# Mutants of a minibinder against a TfoX N-terminal domain-containing protein

The target is a TfoX N-terminal domain-containing protein.

Target sequence: MKIPHPEKESMDFFQSLVPEDTRVTVRPMFGNISAFVNGNMFFGLFGNDLFLRLSDEDRKGLLRNKGASVLEPMKGRPMKDYVVVPKAWRDRPETVSSWITKALEWSSKLPPKKTKK

Starting binder sequence: SLTLEEKAKKLVELMKKDIEDKKEEWAGNEDAEIMEEVYEKNAEVIKDPKFLDNKEFAIEVLEEVYKTTDDKDIKALAQSMVDELKQ

Here is the predicted structure of the unmutated complex.
């Protein structure tokens, strides 16, 4: 059974957009990578797909964009609250960054989850 | 100096410990659980006594373990087994 693996370009793009915020922790995720706040994942890679965890309203807003989709790592198991940004947004890092800020602010209000340092 | 069979057994033991550590680390984090399930599935495949009977399949599984683990010892052992299987 396989997990998709990010290409170098995807990894570099993800890393360049990680917020400079001391509350944010970046961790490897079975060959992929994700950012967490208070133990809650909010921004990450699944293969070459960038995803965000958003409020219900912001999730619906992002999904209106052509090329956006629900994050579904395993067939039939969509991850609630998670959306994949359009691949065309690789050319618009400022747009992606603004949505990452929304994801960070939303997830920072969620109940903390246990994490190890 | 370990045989392939001994390496497979050791690899499963290392992966089980890694899974236990990650479950504690990510307790209650269902968002990570899907990727963890794939890793656990691959450990069960390697545990099967017939795992090494099909070299092409064994290489495929061991390469996936190599790509998905962040543990240096697991990476080294998986790569060593792949190298030996390709001889």

All structures and outcomes described here are computed predictions, and none has been measured in an experiment.

## M35Q and N42R

In binder helix 2, M35 rests against target I3, M29, F30 and F46, while N42 hydrogen-bonds to the backbone of target M1. On this prediction, M35Q with N42R would make binding much weaker than for the starting design, which remains the running best. No reliable bound pose emerges. A polar amide probably suits this hydrophobic patch poorly, although R42 may share the blame.

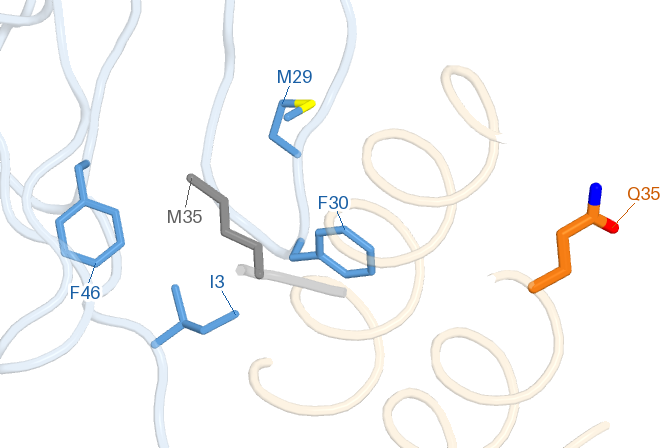
M35Q is overlaid on the earlier pose, with the old side chain gray, the new one orange and target I3, M29, F30 and F46 blue. Throughout, dashed lines are the polar contacts of just the one model drawn; the text counts only contacts that most of the models share.

## D31I and T68S

Binder D31, in helix 2, touches target M41 and M79, hydrogen-bonds to Y82 and forms a salt bridge with K113. Binder T68, in helix 3, meets target I3 and F30. The mutant is predicted to bind far more weakly than the running best and cannot be placed with confidence. Isoleucine cannot make aspartate's polar bonds, and serine lacks threonine's methyl group; either loss could matter.

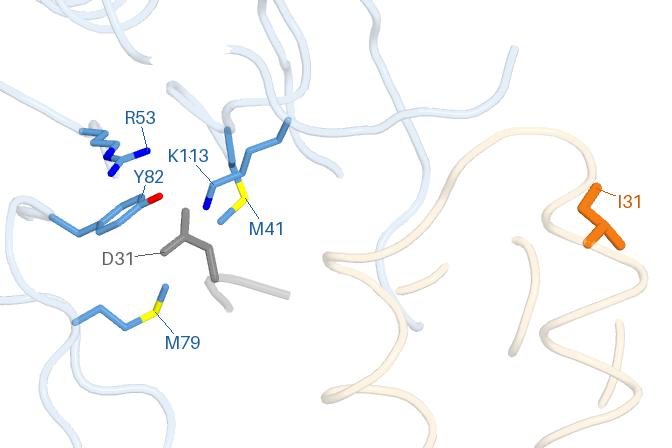
D31I is overlaid on the earlier pose beside target M41, M79, Y82 and K113.

## T68M

This mutation changes only binder T68, the neighbor of target I3 and F30. For the T68M mutant, predicted affinity falls sharply relative to the running best. Its position on the target is uncertain, so contacts do not explain the drop.

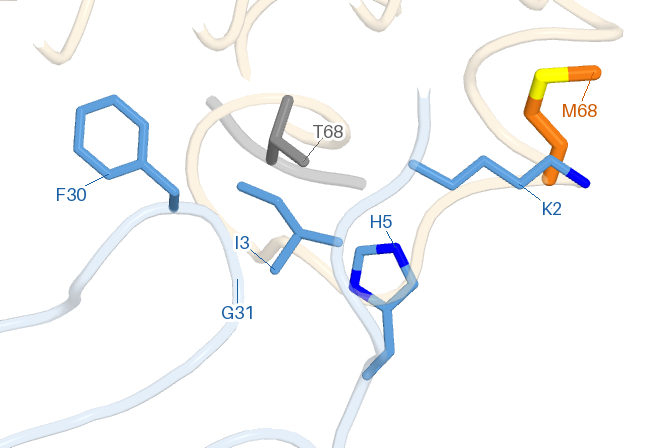
T68M is superimposed on the earlier pose near target I3, H5 and F30.

## A32S

Binder A32, in helix 2, only grazes target M29 and F30. Once A32S is introduced, the modelled interaction weakens, and no dependable complex results. The site may have little room for anything larger or more polar than alanine.

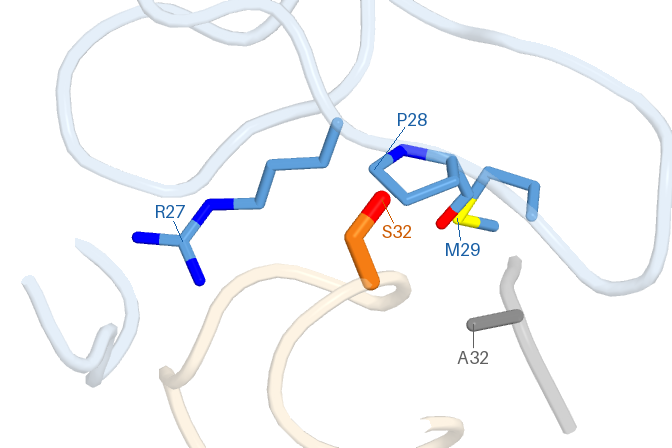
A32S is laid onto the earlier pose beside target R27, P28 and M29.

## V38M and E60D

Binder V38, in helix 2, contacts target M1 and I3, and E60 in binder helix 3 forms a salt bridge with target K2. With V38M and E60D, computed binding comes out weaker than for the running best. The pose is unresolved. Methionine may crowd the target's N-terminus, or the shorter aspartate may reach the lysine less easily.

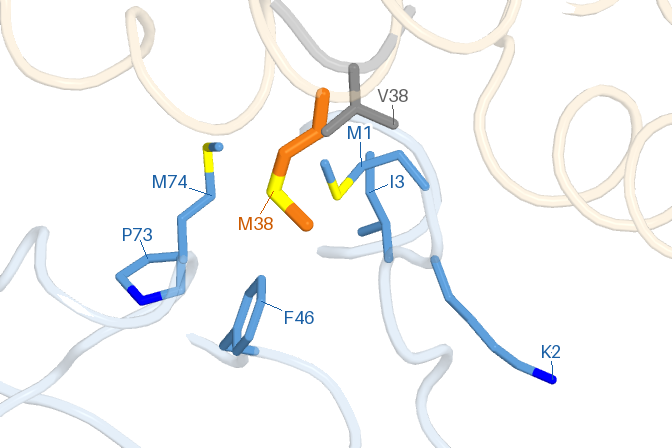
V38M is shown with target M1, K2, I3 and F46.

## G28Q and D31G

Binder G28, in a loop, makes a backbone hydrogen bond to target K113, the lysine that also pairs with binder D31. On this prediction, G28Q with D31G would weaken binding greatly. No convincing pose is found. Glutamine may strain a turn suited to glycine, while glycine at 31 removes the side chain and could loosen helix 2.

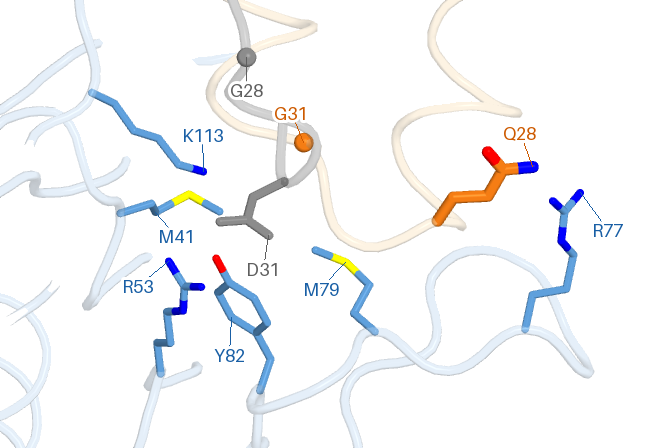
D31G and G28Q appear with target M41, M79, Y82 and K113.

## K22F and N29Q

Binder K22, in helix 1, lies against target F30. Binder loop residue N29 touches target K113 and hydrogen-bonds to the backbone of G39. This mutant is expected to bind much more weakly than the running best, and its placement is unreliable. A rigid ring may fit worse than flexible lysine, or the longer amide may misalign the hydrogen bond.

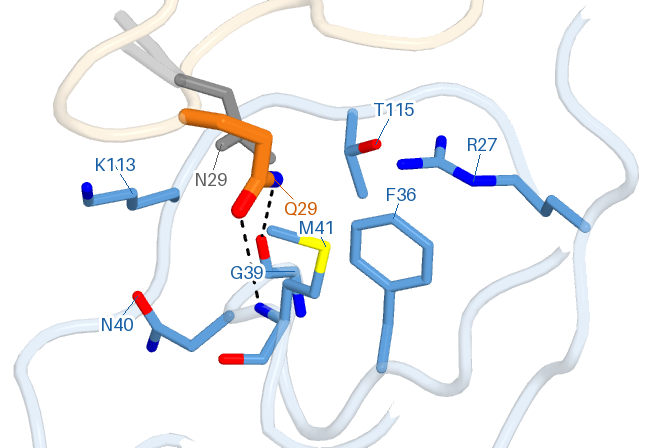
N29Q is shown among target G39, N40, M41 and K113.

## T68M and D70E

Binder T68 contacts target I3 and F30, while D70, in the following binder loop, just brushes target P28. For this double mutant, predicted affinity rises greatly, and it becomes the running best. Binder M68 keeps both partners, E70 settles against target P28, and binder E64 gains packing against target H5.

Because T68M alone is unfavorable, D70E makes the difference in this background, perhaps because its extra methylene reaches the proline. Whether D70E needs M68 is untested.

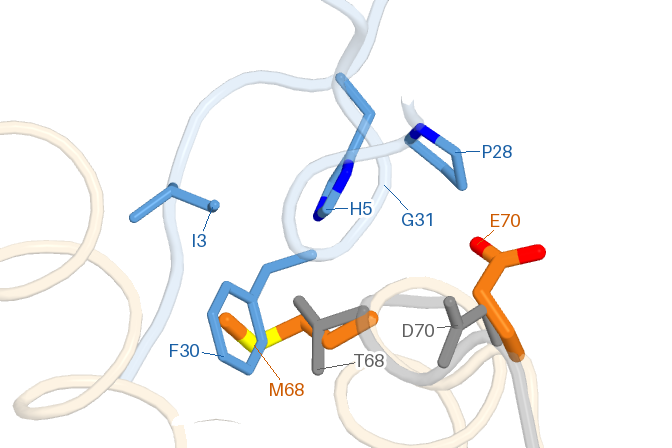
T68M and D70E are shown with target I3, H5, P28 and F30.

## E36R and E64D

Binder E36, in helix 2, leans on target F30. Binder E64, in helix 3, touches target K2 and H5 and hydrogen-bonds to H5 and the I3 backbone. Once E36R and E64D are introduced, the predicted interaction weakens severely, leaving no well-defined pose. Aspartate may be too short for those hydrogen bonds, though a penalty from arginine is also possible.

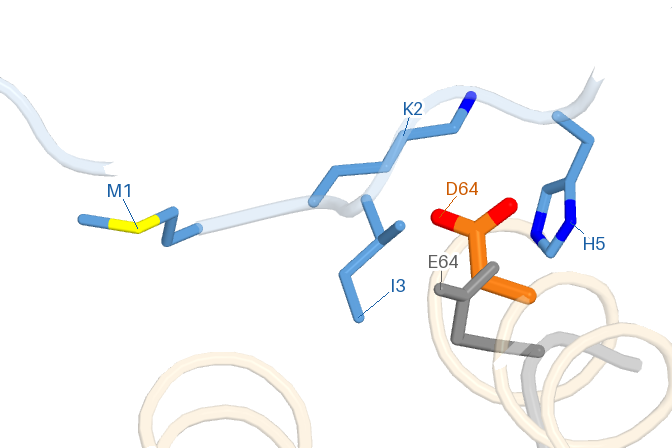
E64D appears beside target M1, K2, I3 and H5.

## D31K and K67R

In the running best, D31 touches target M41 and M79 and hydrogen-bonds to Y82. Binder K67, in helix 3, meets target H5. With D31K and K67R, modelled binding comes out far weaker, and the binder's orientation is uncertain. Lysine may bring an unwelcome positive charge among methionines and near target K113, but its effect is not separated from that of R67.

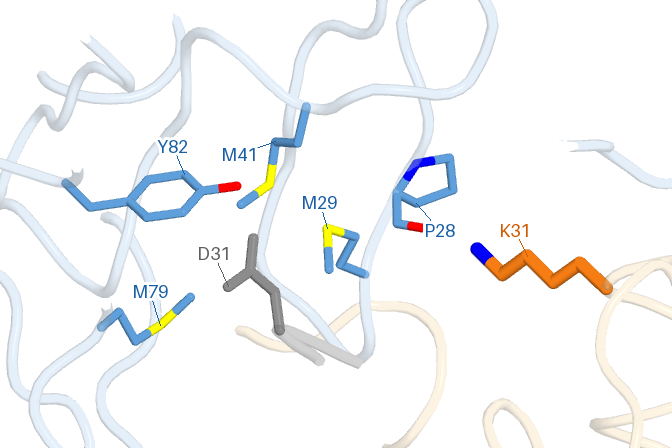
D31K is overlaid on the earlier pose near target M29, M41, M79 and Y82.

## A32K

Binder A32, which makes only glancing contact with target M29 and F30, becomes lysine. On this prediction, A32K would make binding much weaker. No trustworthy pose is obtained. Together with A32S, this suggests that the position needs a small, nonpolar side chain.

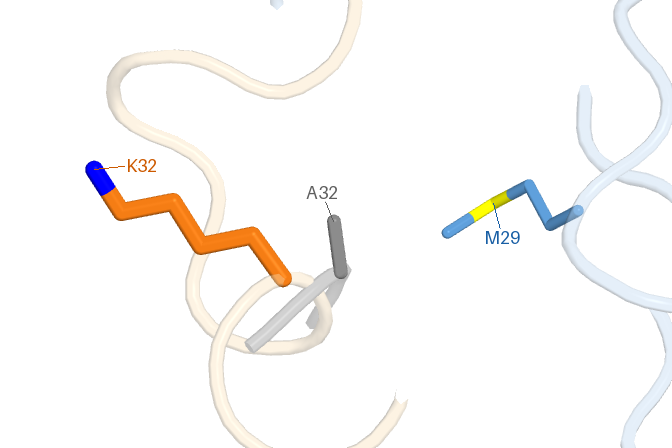
A32K is superimposed on the earlier pose beside target M29.

## M35S and E70Q

Binder M35 sits against target I3, F30 and F46, and binder E70 against target P28. The mutant is predicted to bind far more weakly than the running best, with no settled pose. Serine probably leaves the hydrophobic patch unfilled, although removing the charge at 70 may also contribute.

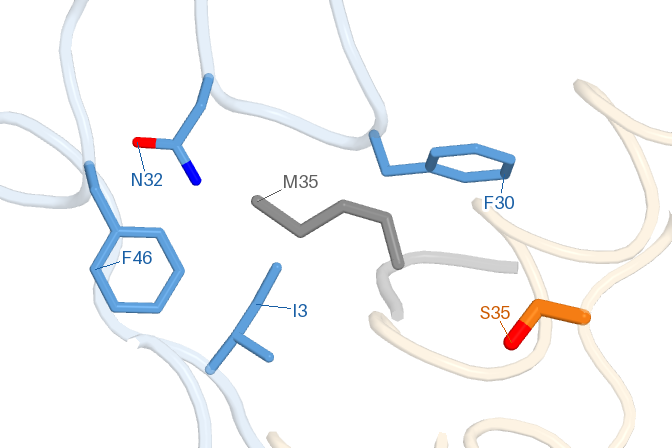
M35S is laid onto the earlier pose with target I3, F30, N32 and F46.

## E36L

Binder E36 holds a charged side chain against the ring of target F30. For the E36L mutant, computed affinity rises substantially, and the mutation joins M68 and E70 in the running best. L36 retains the F30 contact, while packing is lost between binder E25 and target R27 and between binder D31 and target M41. Leucine likely offers the ring a better nonpolar surface and avoids the cost of partly burying a carboxylate.

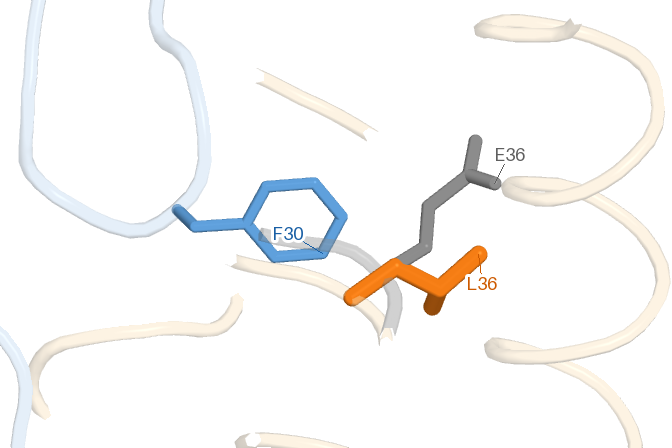
E36L is shown next to target F30.

## W26F

Binder W26, in helix 1, spans target R27, M29, F30 and F36. Once W26F is introduced, the predicted interaction weakens. F26 keeps all but R27. Elsewhere, binder N29 gains hydrogen bonds to the backbones of target G39 and M41, binder D31 reaches target F51, and binder V38 loses target K2. The smaller ring probably covers this surface less fully.

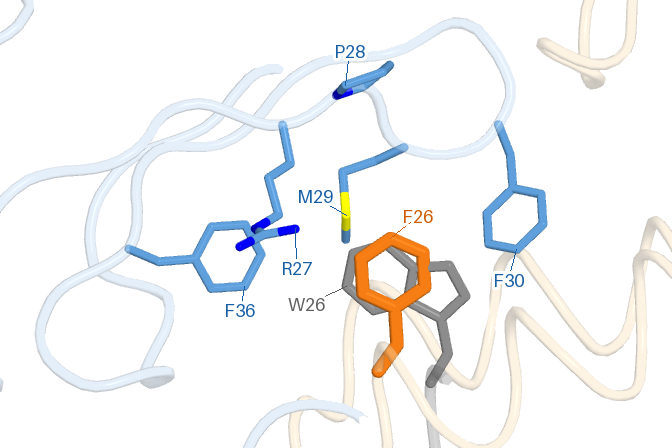
W26F appears with target R27, M29, F30 and F36.

## Y39V and N42W

In binder helix 2, Y39 contacts target F30 and N42 hydrogen-bonds to the backbone of target M1. With Y39V and N42W, predicted binding comes out far weaker than for the running best. The complex cannot be modelled reliably. Lost aromatic packing at 39, or a bulky ring replacing the amide at 42, could be responsible.

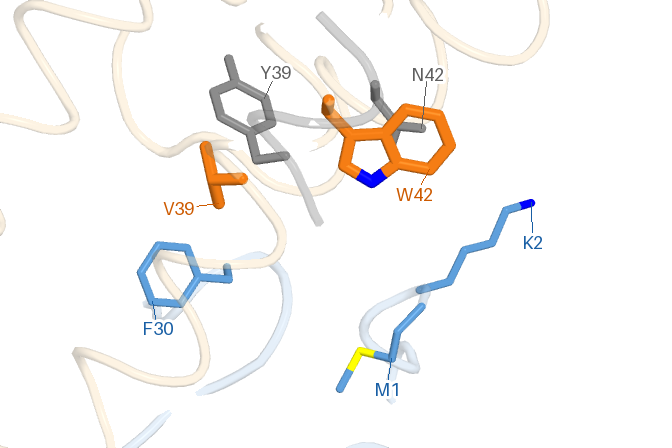
N42W and Y39V are shown with target M1, K2 and F30.

## E24W and E25W

In binder helix 1, E24 and E25 both touch target K116, and E25 forms a salt bridge with target R27. On this prediction, two tryptophans would make binding much weaker. Both still touch K116, and W25 also meets target R27, T115 and K117, but the salt bridge is gone. Binder W26, E30 and M35 lose target R27, M79 and N32, respectively. Bulk seems a poor substitute for charge pairing on this basic surface.

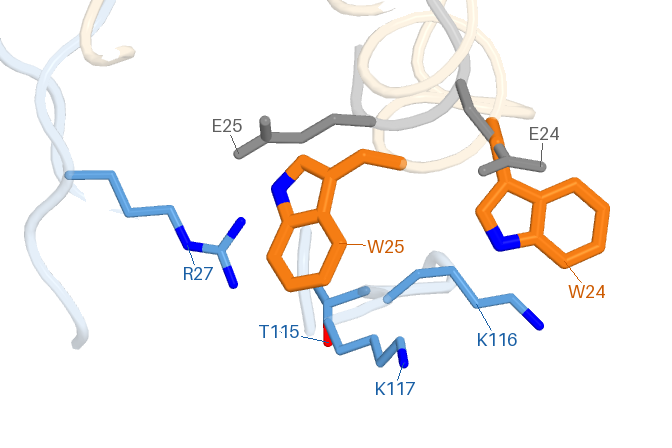
E25W and E24W appear beside target R27, T115, K116 and K117.

## E24K and M35I

Binder E24 touches target K116, and binder M35 nestles among target I3, M29, F30, N32 and F46. This mutant is expected to bind far more weakly than the running best. K24 has no steady partner, and I35 retains only F30 and F46. Neighboring contacts shift, with binder I34 trading target P73 for M79 and binder D31 gaining a hydrogen bond to target Y82. Branched isoleucine plausibly lacks methionine's reach, though K24 may contribute.

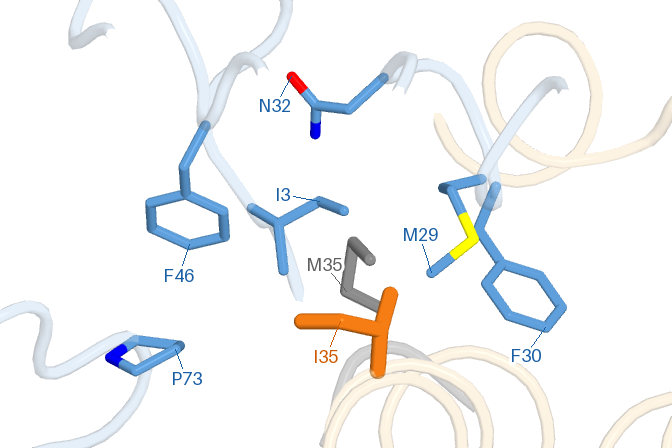
M35I is shown among target I3, M29, F30, N32 and F46.

## E24K and D31L

Binder E24 contacts target K116, while binder D31 now touches only target M79. For the mutant carrying E24K and D31L, predicted affinity rises, making it the running best. L31 lies among target M29, M41, F46, F51, P73 and M79. Binder K24 scarcely reaches target K116, and binder E25 loses that contact. Leucine filling a hydrophobic pocket is the likeliest explanation, although neither mutation is tested alone.

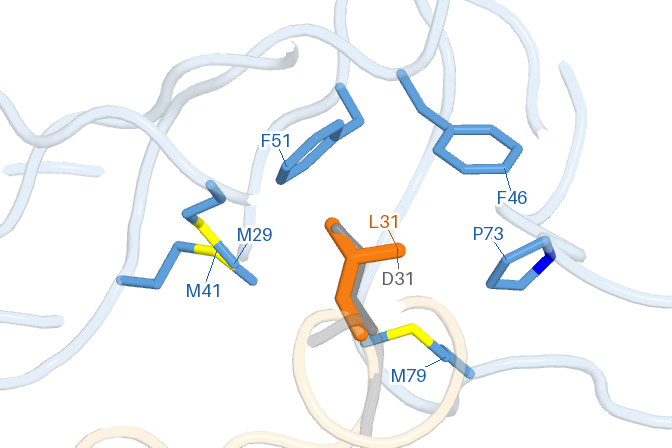
D31L is shown with target M29, M41, F46, F51, P73 and M79.

## E24K, D31L, E36L, T68M and D70E together

The best design overall carries these five mutations and is predicted to bind far more strongly than the starting design, with a confidently modelled interface.

Final binder sequence: SLTLEEKAKKLVELMKKDIEDKKKEWAGNELAEIMLEVYEKNAEVIKDPKFLDNKEFAIEVLEEVYKMTEDKDIKALAQSMVDELKQ

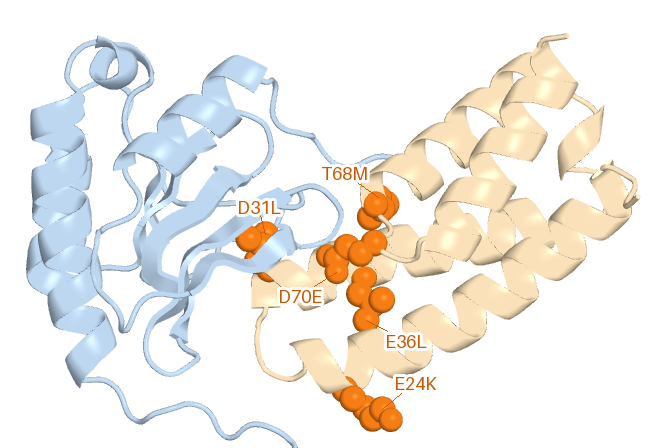
The final complex is shown with the target pale blue, the binder pale orange and side chains that differ from the start as orange spheres.

The predictions favor a binder whose helix 2 presents a nonpolar face: leucine at 31 for the methionine-rich pocket, methionine at 35 to span target I3, F30 and F46, and leucine at 36 against target F30. Binder W26, Y39 and M68 also surround that phenylalanine, but M68 is favored only alongside E70. Small alanine is preferred at binder position 32.

Around this core, the favored designs keep well-matched polar groups: binder E25 for target R27, and binder N42 and E64 for the target's N-terminal backbone. The predictions argue against enlarging binder position 32 or shrinking the ring at 26. On the less direct evidence of paired mutations, they also disfavor polar or β-branched residues at 35, glycine, lysine or isoleucine at 31, and shortened or bulky replacements for those polar contacts.